# Mutating a nanobody against a Nitrosomonas SRAP

The target is the SOS response associated peptidase (SRAP) from Nitrosomonas.

Target sequence: MCGGIEYQDQKIYFPQPGASLPVRLRDGNVTWVTWGRRKDEAIGKFPNGGWARLSSIKSGKWKPWHPRPVLIVANRFMEKDQNNESHWIPLDTSMVIQGLLAERDNELRVYVVTIATPLEYAWIHDRWPRLVRDPNPNFCSGSNNCNYSQISNKRS

Starting nanobody (both chains numbered sequentially): QVQLQESGGGLVQAGGSLRLSCAASGTTFIPDVMGWYRQAPGKERELVAGIHKGGKTNYADSVKSRFTISRDNAKNTVYLQMNSLKPEDTAVYYCAALLLVGGMTDYWGQGTQVTVSS

Here is the predicted structure of the unmutated complex.
């Protein structure tokens, strides 16, 4: 499973307590959202873990959490192989990670959407983050203070 | 033309074993990666196991310890030994190979049915 990302030379390791991910909203602003639900959190308001299988999303299993697609901005992501060795995979500048925003009781959590690993990397791990085209790749990537002048309102 | 041919599928009782084989023909190059994927009715294709030409392997959690992937580079053949089979393993199993000749090209077999009855 995707175990971390790199954003603006900052590495974020998902096992760290309170890990948050940079989520880009439709207005182009980056908002930091708590990654998933950790095992040591006491209440089962959210699914355990930090990953959402695309097949589970398509089958409607996430409906109780009012799921919304979001973009997770990253330069690279990390997967560990069967020997616990880390592999940092760069994203093309036109690509971002597909996220799923989940909501319950006025709380928001972000999950990394996963797919079956492409054959090129099948020897590393069996699940892979879903990479999607960034509709606005020149939008002020990585700056919290960047005011985007235009973003499509009808993004899907 | 590179062709992948799976064999060894069939019907087996739960707890039984099968060995899948997949031979790559039509090339003299050793595939960089070979793997097995599966697709059950109404589900998306999932990775079962992958193996690099250097021998590193990876398995889906659902098959770890029960399945073993191996390859014979001299024969351009990949194997999947499937032990302790469960009804949940029922699917069409697809062999895949990645070759780097002239760029990266994925080749896929036609699939072989594995059916595990309870």
């Amino acid at each position: 499973m995707c175990g971390g990302i790199e954003y603006q030379d900052q590495k974020i390791y998902f096992p760290q307590p309170g890990a948050s991910l940079p989520v880009r909203l439709r207005d182009g602003n980056v908002t930091w959202v708590t990654w998933g639900r950790r095992k040591d959190e006491a209440i089962g308001k959210f699914p355990n873990g930090g990953w959402a299988r695309l097949s589970s999303i398509k089958s409607g299993k996430w409906k109780p959490w009012h799921p919304r697609p979001v973009l997770i901005v990253a330069n690279r992501f990390m997967e560990k192989d069967q020997n616990n060795e880390s592999h940092w995979i760069p994203l093309d500048t036109s690509m971002v990670i597909q996220g799923l925003l989940a909501e319950r009781d006025n709380e928001l959590r972000v999950y990394v959407v996963t797919i079956a690993t492409p054959l090129e990397y099948a020897w590393i791990h069996d699940r892979w983050p879903r990479l999607v085209r960034d509709p606005n790749p020149n939008f002020c990537s990585g700056s919290n203070n960047c005011n985007y002048s235009q973003i499509s309102n009808k993004r899907s | 033309q590179v062709q992948l041919q799976e064999s060894g599928g069939g019907l087996v009782q739960a707890g039984g074993s099968l060995r899948l084989s997949c031979a790559a023909s039509g090339t003299t190059f050793i595939p960089d990666v070979m793997g097995w994927y599966r697709q059950a009715p109404g589900k998306e294709r999932e990775l079962v196991a992958g193996i690099h030409k250097g021998g590193k392997t990876n398995y889906a959690d659902s098959v770890k310890s029960r399945f073993t992937i191996s390859r014979d580079n001299a024969k351009n053949t990949v194997y999947l030994q499937m032990n302790s089979l469960k009804p949940e393993d029922t699917a069409v199993y697809y062999c895949a190979a990645l070759l780097l000749v002239g760029g990266m090209t994925d080749y896929w077999g036609q699939g072989t049915q594995v059916t595990v009855s309870s």

All structures and binding effects described here were computed, and none was measured in a laboratory.

## 1. N58->Y and L98->M

In silico, N58->Y with L98->M sharply lowered the binder's affinity. N58, in CDR2, had hydrogen-bonded to target Q82 and the backbone of A122 and H125, while lying against W123 and I124. L98, in CDR3, had rested on target L119 and E120. The variant could not be placed reliably. Tyrosine may have been too large for its niche, but either mutation could have been responsible, and the starting design remained the incumbent.

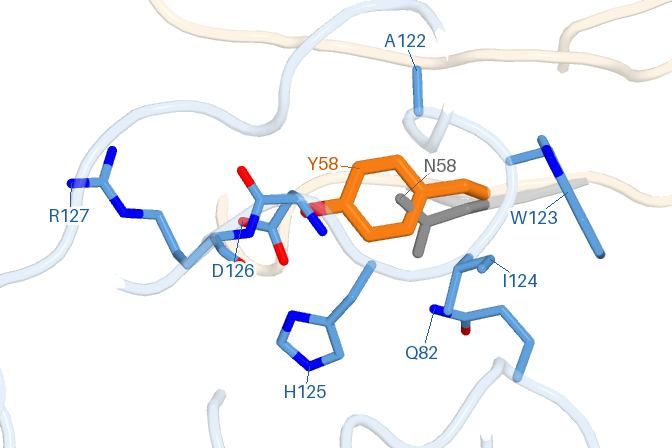
N58->Y, overlaid on the earlier pose near target Q82 and A122 to R127, with the old side chain gray, the new one orange and target residues blue. These views use one predicted model apiece and draw its polar contacts as dashes; the description keeps to bonds found in a majority of the models.

## 2. H52->N

Compared with the incumbent, H52->N produced about equivalent predicted binding. The CDR2 histidine had leaned on target W123, and asparagine did the same, so this contact apparently did not require a ring. H52 was retained.

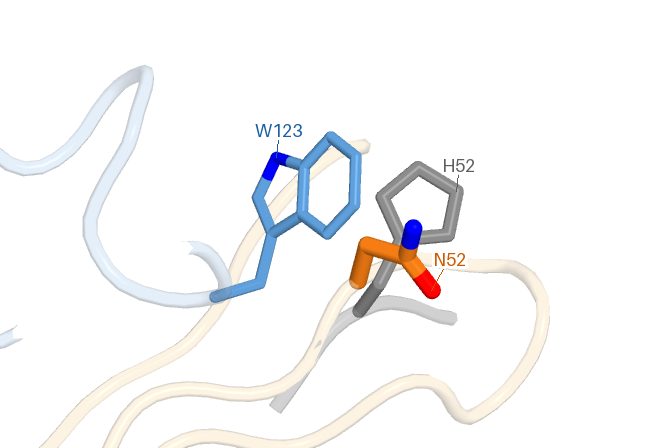
H52->N beside target W123.

## 3. T57->F and A96->L

Edited by T57->F and A96->L, the binder was predicted to bind far less strongly. T57, in CDR2, had only grazed target Q82 and W123, whereas A96, in CDR3, had sat against target L119. No dependable pose emerged. Both mutations added bulk and either might have crowded the interface. Neither was kept.

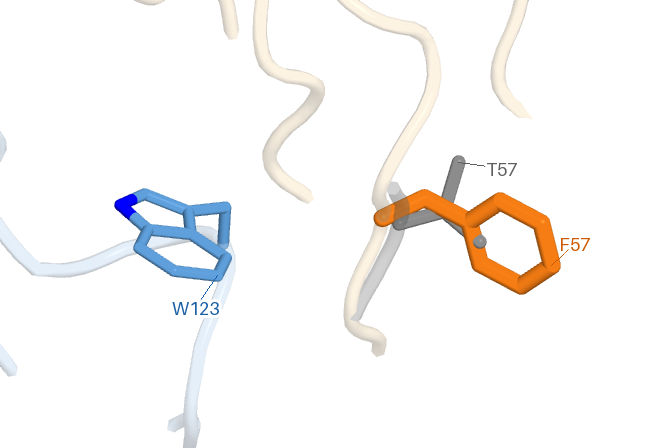
T57->F, overlaid on the earlier pose near target W123.

## 4. A97->Y

The prediction for A97->Y was strongly affinity-reducing, and it was discarded. This CDR3 alanine had scarcely reached target L119, and the tyrosine variant had no convincing placement. So slight a contact did not explain the loss; the large ring may instead have disturbed the base of the loop.

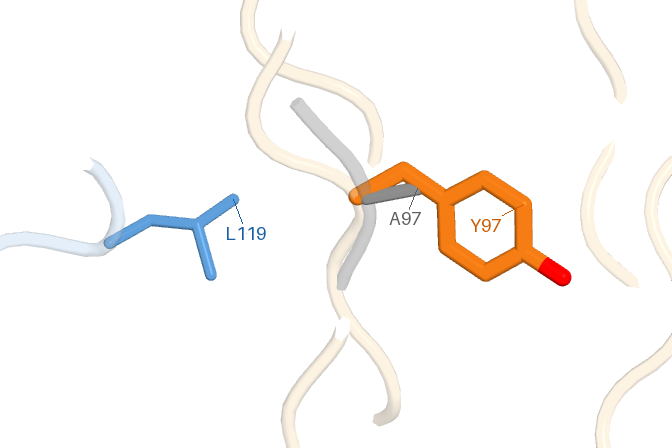
A97->Y, overlaid on the earlier pose near target L119.

## 5. K56->P and L98->D

With K56->P and L98->D, computed affinity fell steeply. K56, in CDR2, had formed a salt bridge with target E85 and lain along W123. Proline removed that charge and restricted the backbone, while aspartate at 98 put an acid where leucine had met target L119 and the acidic E120. Either could have accounted for the uncertain pose, and the incumbent stood.

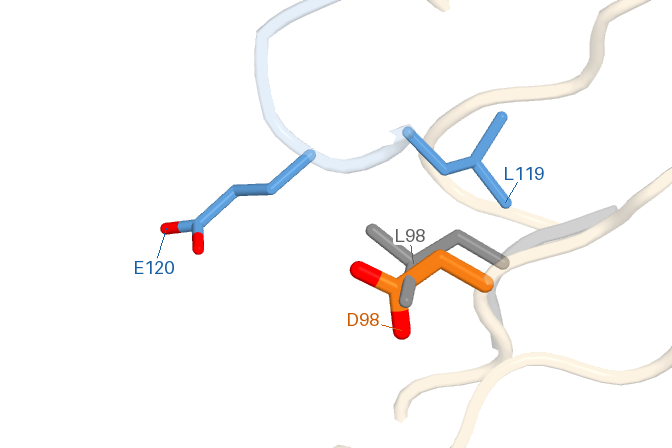
L98->D with target L119 and E120.

## 6. K56->D

Of the incumbent and the K56->D variant, the better predicted binder was the incumbent, by a wide margin. No trustworthy complex was obtained. Aspartate reversed the charge facing target E85 and offered a much shorter chain to W123, suggesting that this position needed a long, basic side chain.

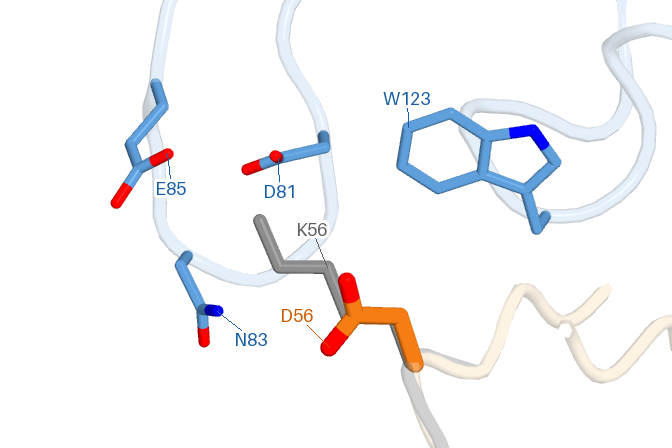
K56->D, overlaid on the earlier pose near target D81, N83, E85 and W123.

## 7. D106->Y

Modelling indicated that D106->Y should greatly lower affinity. The CDR3 aspartate had been in contact with target L119. An aromatic ring can make a good partner for leucine, but this variant found no settled position and was dropped. The ring's bulk or the loss of the acid may have been the cause.

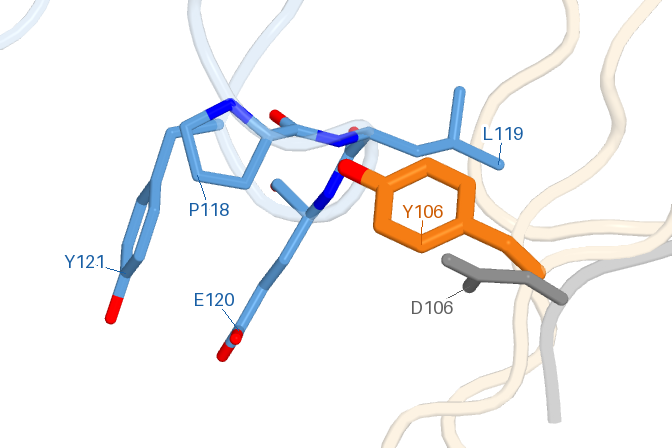
D106->Y, overlaid on the earlier pose near target P118 to Y121.

## 8. G35->Y

G35->Y gave much looser predicted binding than the incumbent. G35, in CDR1, had just brushed target L119, and with tyrosine the binding mode became unclear. Having no side chain, glycine probably left room for the target's leucine, room that a ring would fill. G35 stayed.

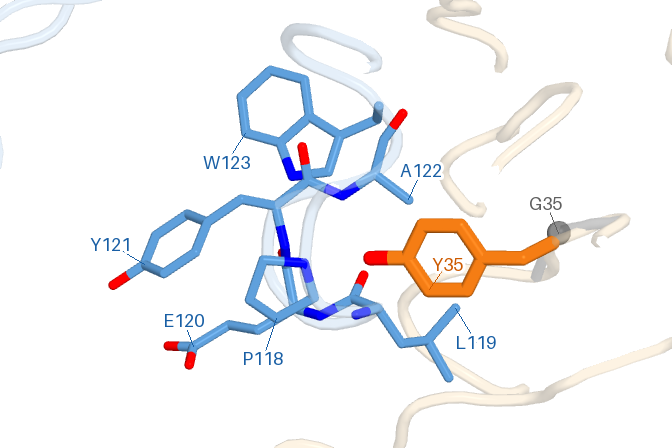
G35->Y, overlaid on the earlier pose near target P118 to W123.

## 9. A97->G

Carrying A97->G, the binder was expected to bind about as strongly as before. Glycine skimmed target L119 as alanine had, although binder D106 lost its contact with that leucine. Position 97 seemed to tolerate small residues without needing the methyl group. The incumbent kept A97.

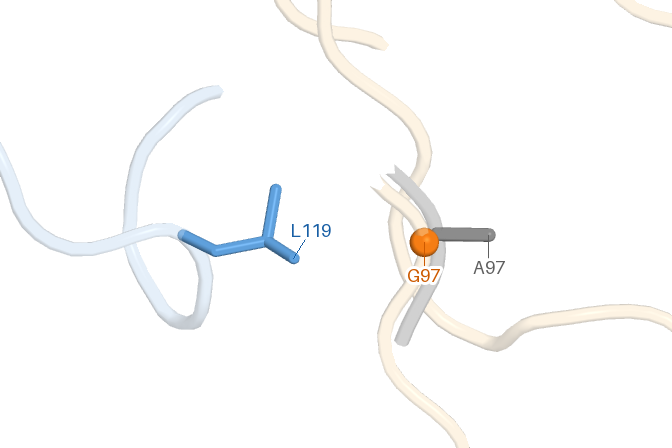
A97->G beside target L119.

## 10. D106->E

D106->E was predicted to be affinity-enhancing, and the variant became the incumbent. Glutamate met target L119 just as aspartate had, so the contacts alone did not explain the gain. Its extra methylene may have fitted the leucine better while preserving the charge and flexibility that tyrosine lacked.

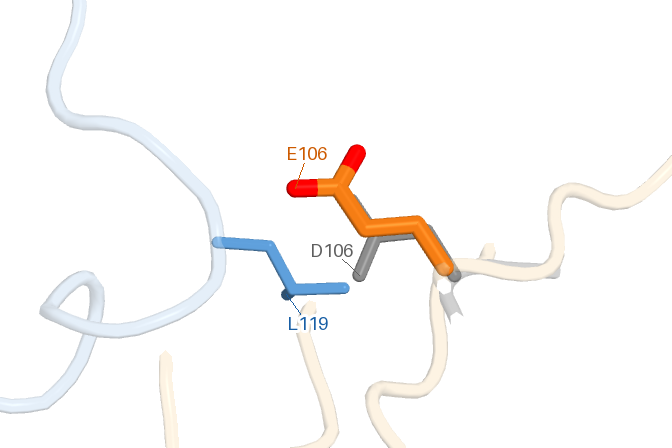
D106->E beside target L119.

## 11. M104->K

When M104->K was added, modelled affinity rose. The CDR3 methionine had lain against target E120 without complementing its charge. Lysine, similarly long and unbranched, preserved that contact and added a salt bridge to E120, the likely source of the gain. The new incumbent carried both K104 and E106.

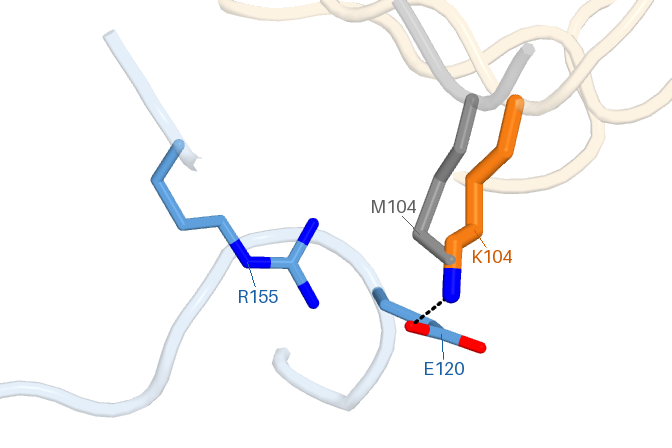
M104->K with target E120 and R155.

## 12. K56->R

Between the incumbent and the K56->R variant, neither was clearly the better predicted binder. In the incumbent, K56 now bridged to both target D81 and E85 while resting on W123, and arginine reproduced all of this. Set against the aspartate result, this suggested that positive charge and reach mattered more than the particular basic group. K56 was retained.

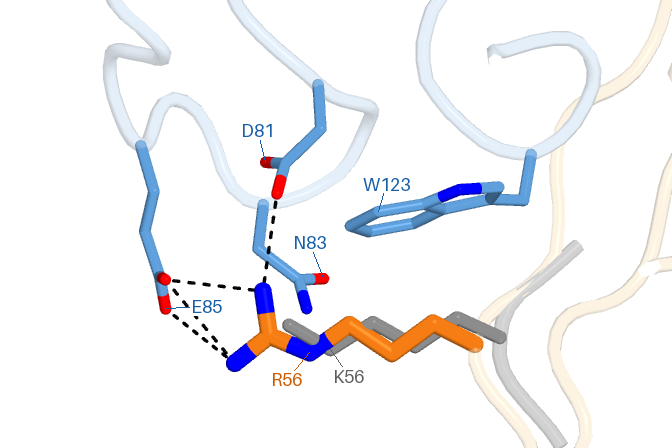
K56->R with target D81, N83, E85 and W123.

## 13. T57->S and L98->F

In silico, T57->S with L98->F cut affinity severely, and both were set aside. Serine removed a methyl from a residue at the fringe of target Q82 and W123, while phenylalanine enlarged the side chain lying on target L119 and E120. The complex could not be modelled with confidence. Crowding at 98 was plausible, but could not be separated from the change at 57.

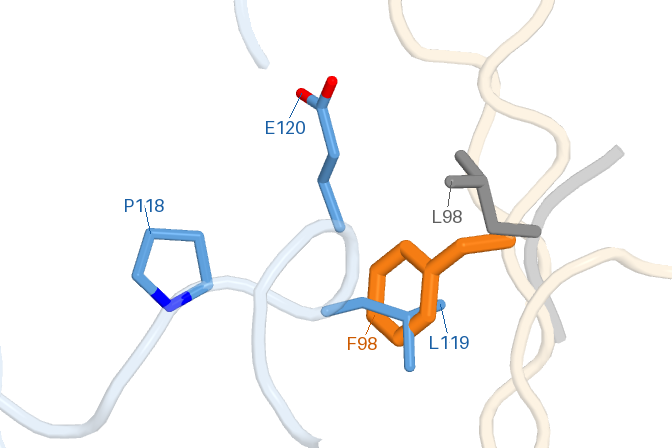
L98->F, overlaid on the earlier pose near target P118, L119 and E120.

## 14. H52->N

Tried on the current incumbent, H52->N again produced roughly equivalent predicted binding. Asparagine maintained the contact with target W123. Elsewhere, binder V33 picked up target E120 and binder Y37 stopped packing against target L119, with no evident net benefit. H52 stayed.

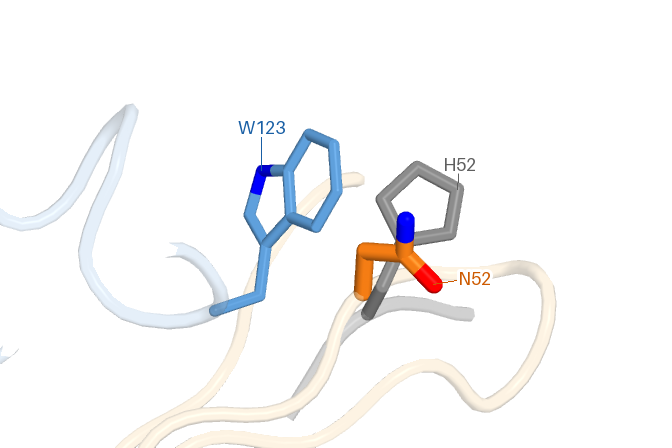
H52->N next to target W123.

## 15. A96->V

With A96->V, the binder was expected to bind much less strongly. Alanine had directly abutted target L119, and adding just two methyl groups left the pose unresolved. The space was probably too tight for a branched side chain, which would also fit the earlier result for the pair containing A96->L. The incumbent was unchanged.

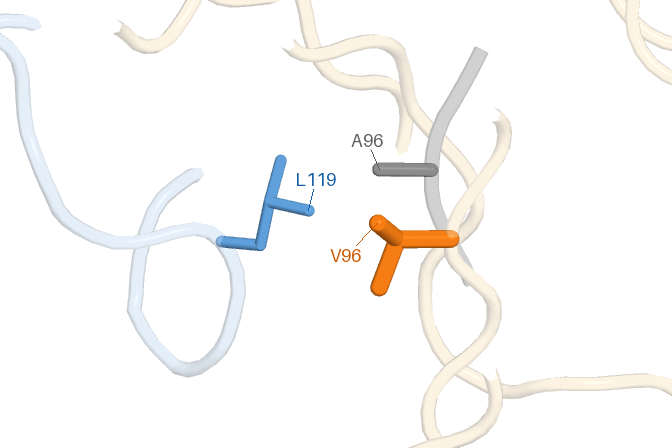
A96->V beside target L119.

## 16. L98->K

L98->K came out as strongly affinity-reducing in the prediction and was not adopted. Leucine had spanned target L119 and E120. Lysine might in principle have paired with the glutamate, but no credible pose was found. Together with the paired variants carrying methionine, aspartate and phenylalanine, this hinted that leucine's shape mattered as well as its hydrophobicity, though only lysine was tested alone.

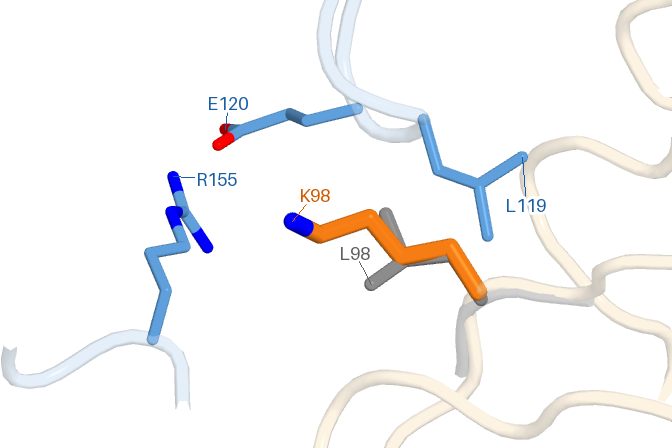
L98->K, overlaid on the earlier pose near target L119, E120 and R155.

## 17. V33->Q

On introducing V33->Q, predicted affinity fell. The CDR1 valine had nestled against target L119 and W123. Glutamine kept both contacts, reached target E120 and hydrogen-bonded to its backbone. The cost of placing a flexible, polar side chain between hydrophobic residues may have outweighed that new bond, and V33 was retained.

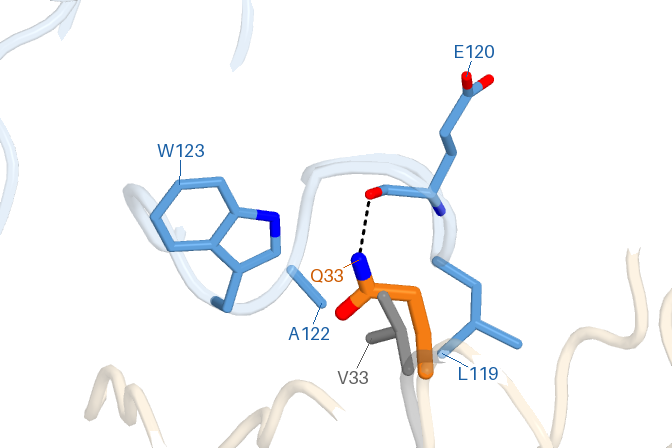
V33->Q with target L119, E120, A122 and W123.

## 18. N58->V and A96->G

Of the incumbent and the variant with N58->V and A96->G, the better predicted binder was the variant, which took over. Valine gave up asparagine's hydrogen bonds and its contact with target Q82, and instead fitted along target A122, W123, I124, H125 and D126. Glycine at 96 only grazed target L119, while binder framework residue W108 came into contact with that leucine. Binder A60 lost its contact with target D126.

A compact nonpolar residue may have suited the helical surface facing 58, and removing the methyl at 96 may have let target L119 settle toward binder W108. Neither mutation was tested alone, so the gain belonged to the pair.

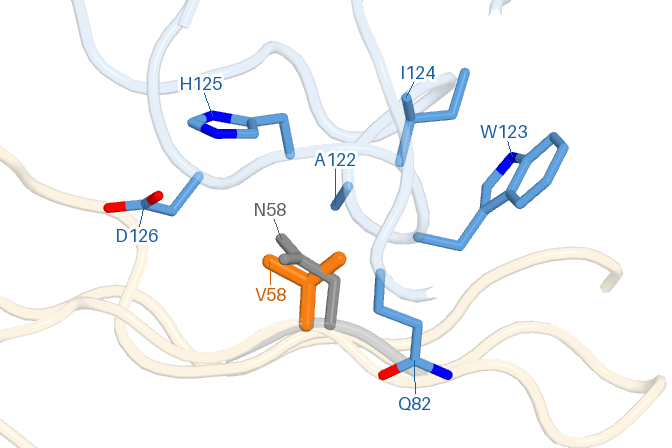
N58->V with target Q82 and A122 to D126.

## The final design

The best design overall carried N58->V, A96->G, M104->K and D106->E. It was predicted to bind far better than the starting nanobody, with moderate confidence in the modelled interface.

Final sequence: QVQLQESGGGLVQAGGSLRLSCAASGTTFIPDVMGWYRQAPGKERELVAGIHKGGKTVYADSVKSRFTISRDNAKNTVYLQMNSLKPEDTAVYYCGALLLVGGKTEYWGQGTQVTVSS

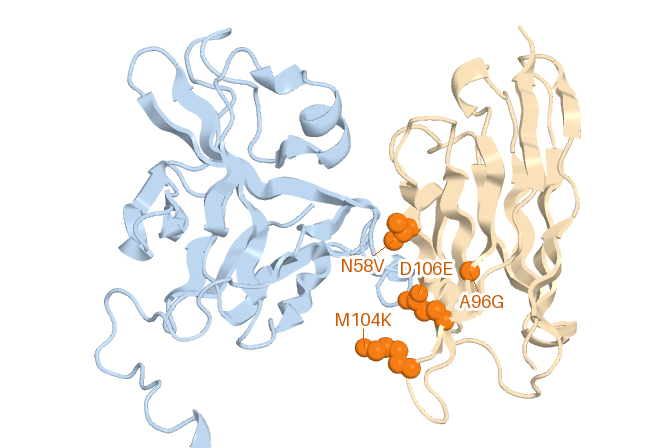
The final complex, with the target pale blue, the binder pale orange and side chains that differ from the start as orange spheres.

## What the predictions favored

The interface centered on target L119 and W123. The loop residue L119 was surrounded by binder V33, Y37, L98, E106 and W108, and the predictions favored leaving it room: glycine at 35 and small residues at 96 and 97. They also favored valine over glutamine at 33, leucine at 98, and glutamate over aspartate or tyrosine at 106. Target W123 was covered by binder V33, H52, K56 and V58. Asparagine served about as well as histidine at 52, and valine at 58 was favored in combination with G96.

Around this core, the models favored long, basic side chains facing the target's acids: lysine or arginine at binder 56 for target D81 and E85, and lysine at binder 104 for target E120. In the final model, binder Y37 also hydrogen-bonded to the backbone of target T117 and L119, binder T57 hydrogen-bonded to target Q82, and binder E44 formed a salt bridge with target K58. Binder L47 lay on target A122 and D126. Of these four binder positions, only 57 was varied, and never alone.

The predictions argued against added bulk at binder 35, 96 or 97, an acid at 56 and a lysine at 98. Every variant that introduced an aromatic ring fared far worse, although some carried a second mutation. Extra hydrogen bonds were no guarantee of improvement, and the models favored a close fit around the hydrophobic center with complementary charges at its edge.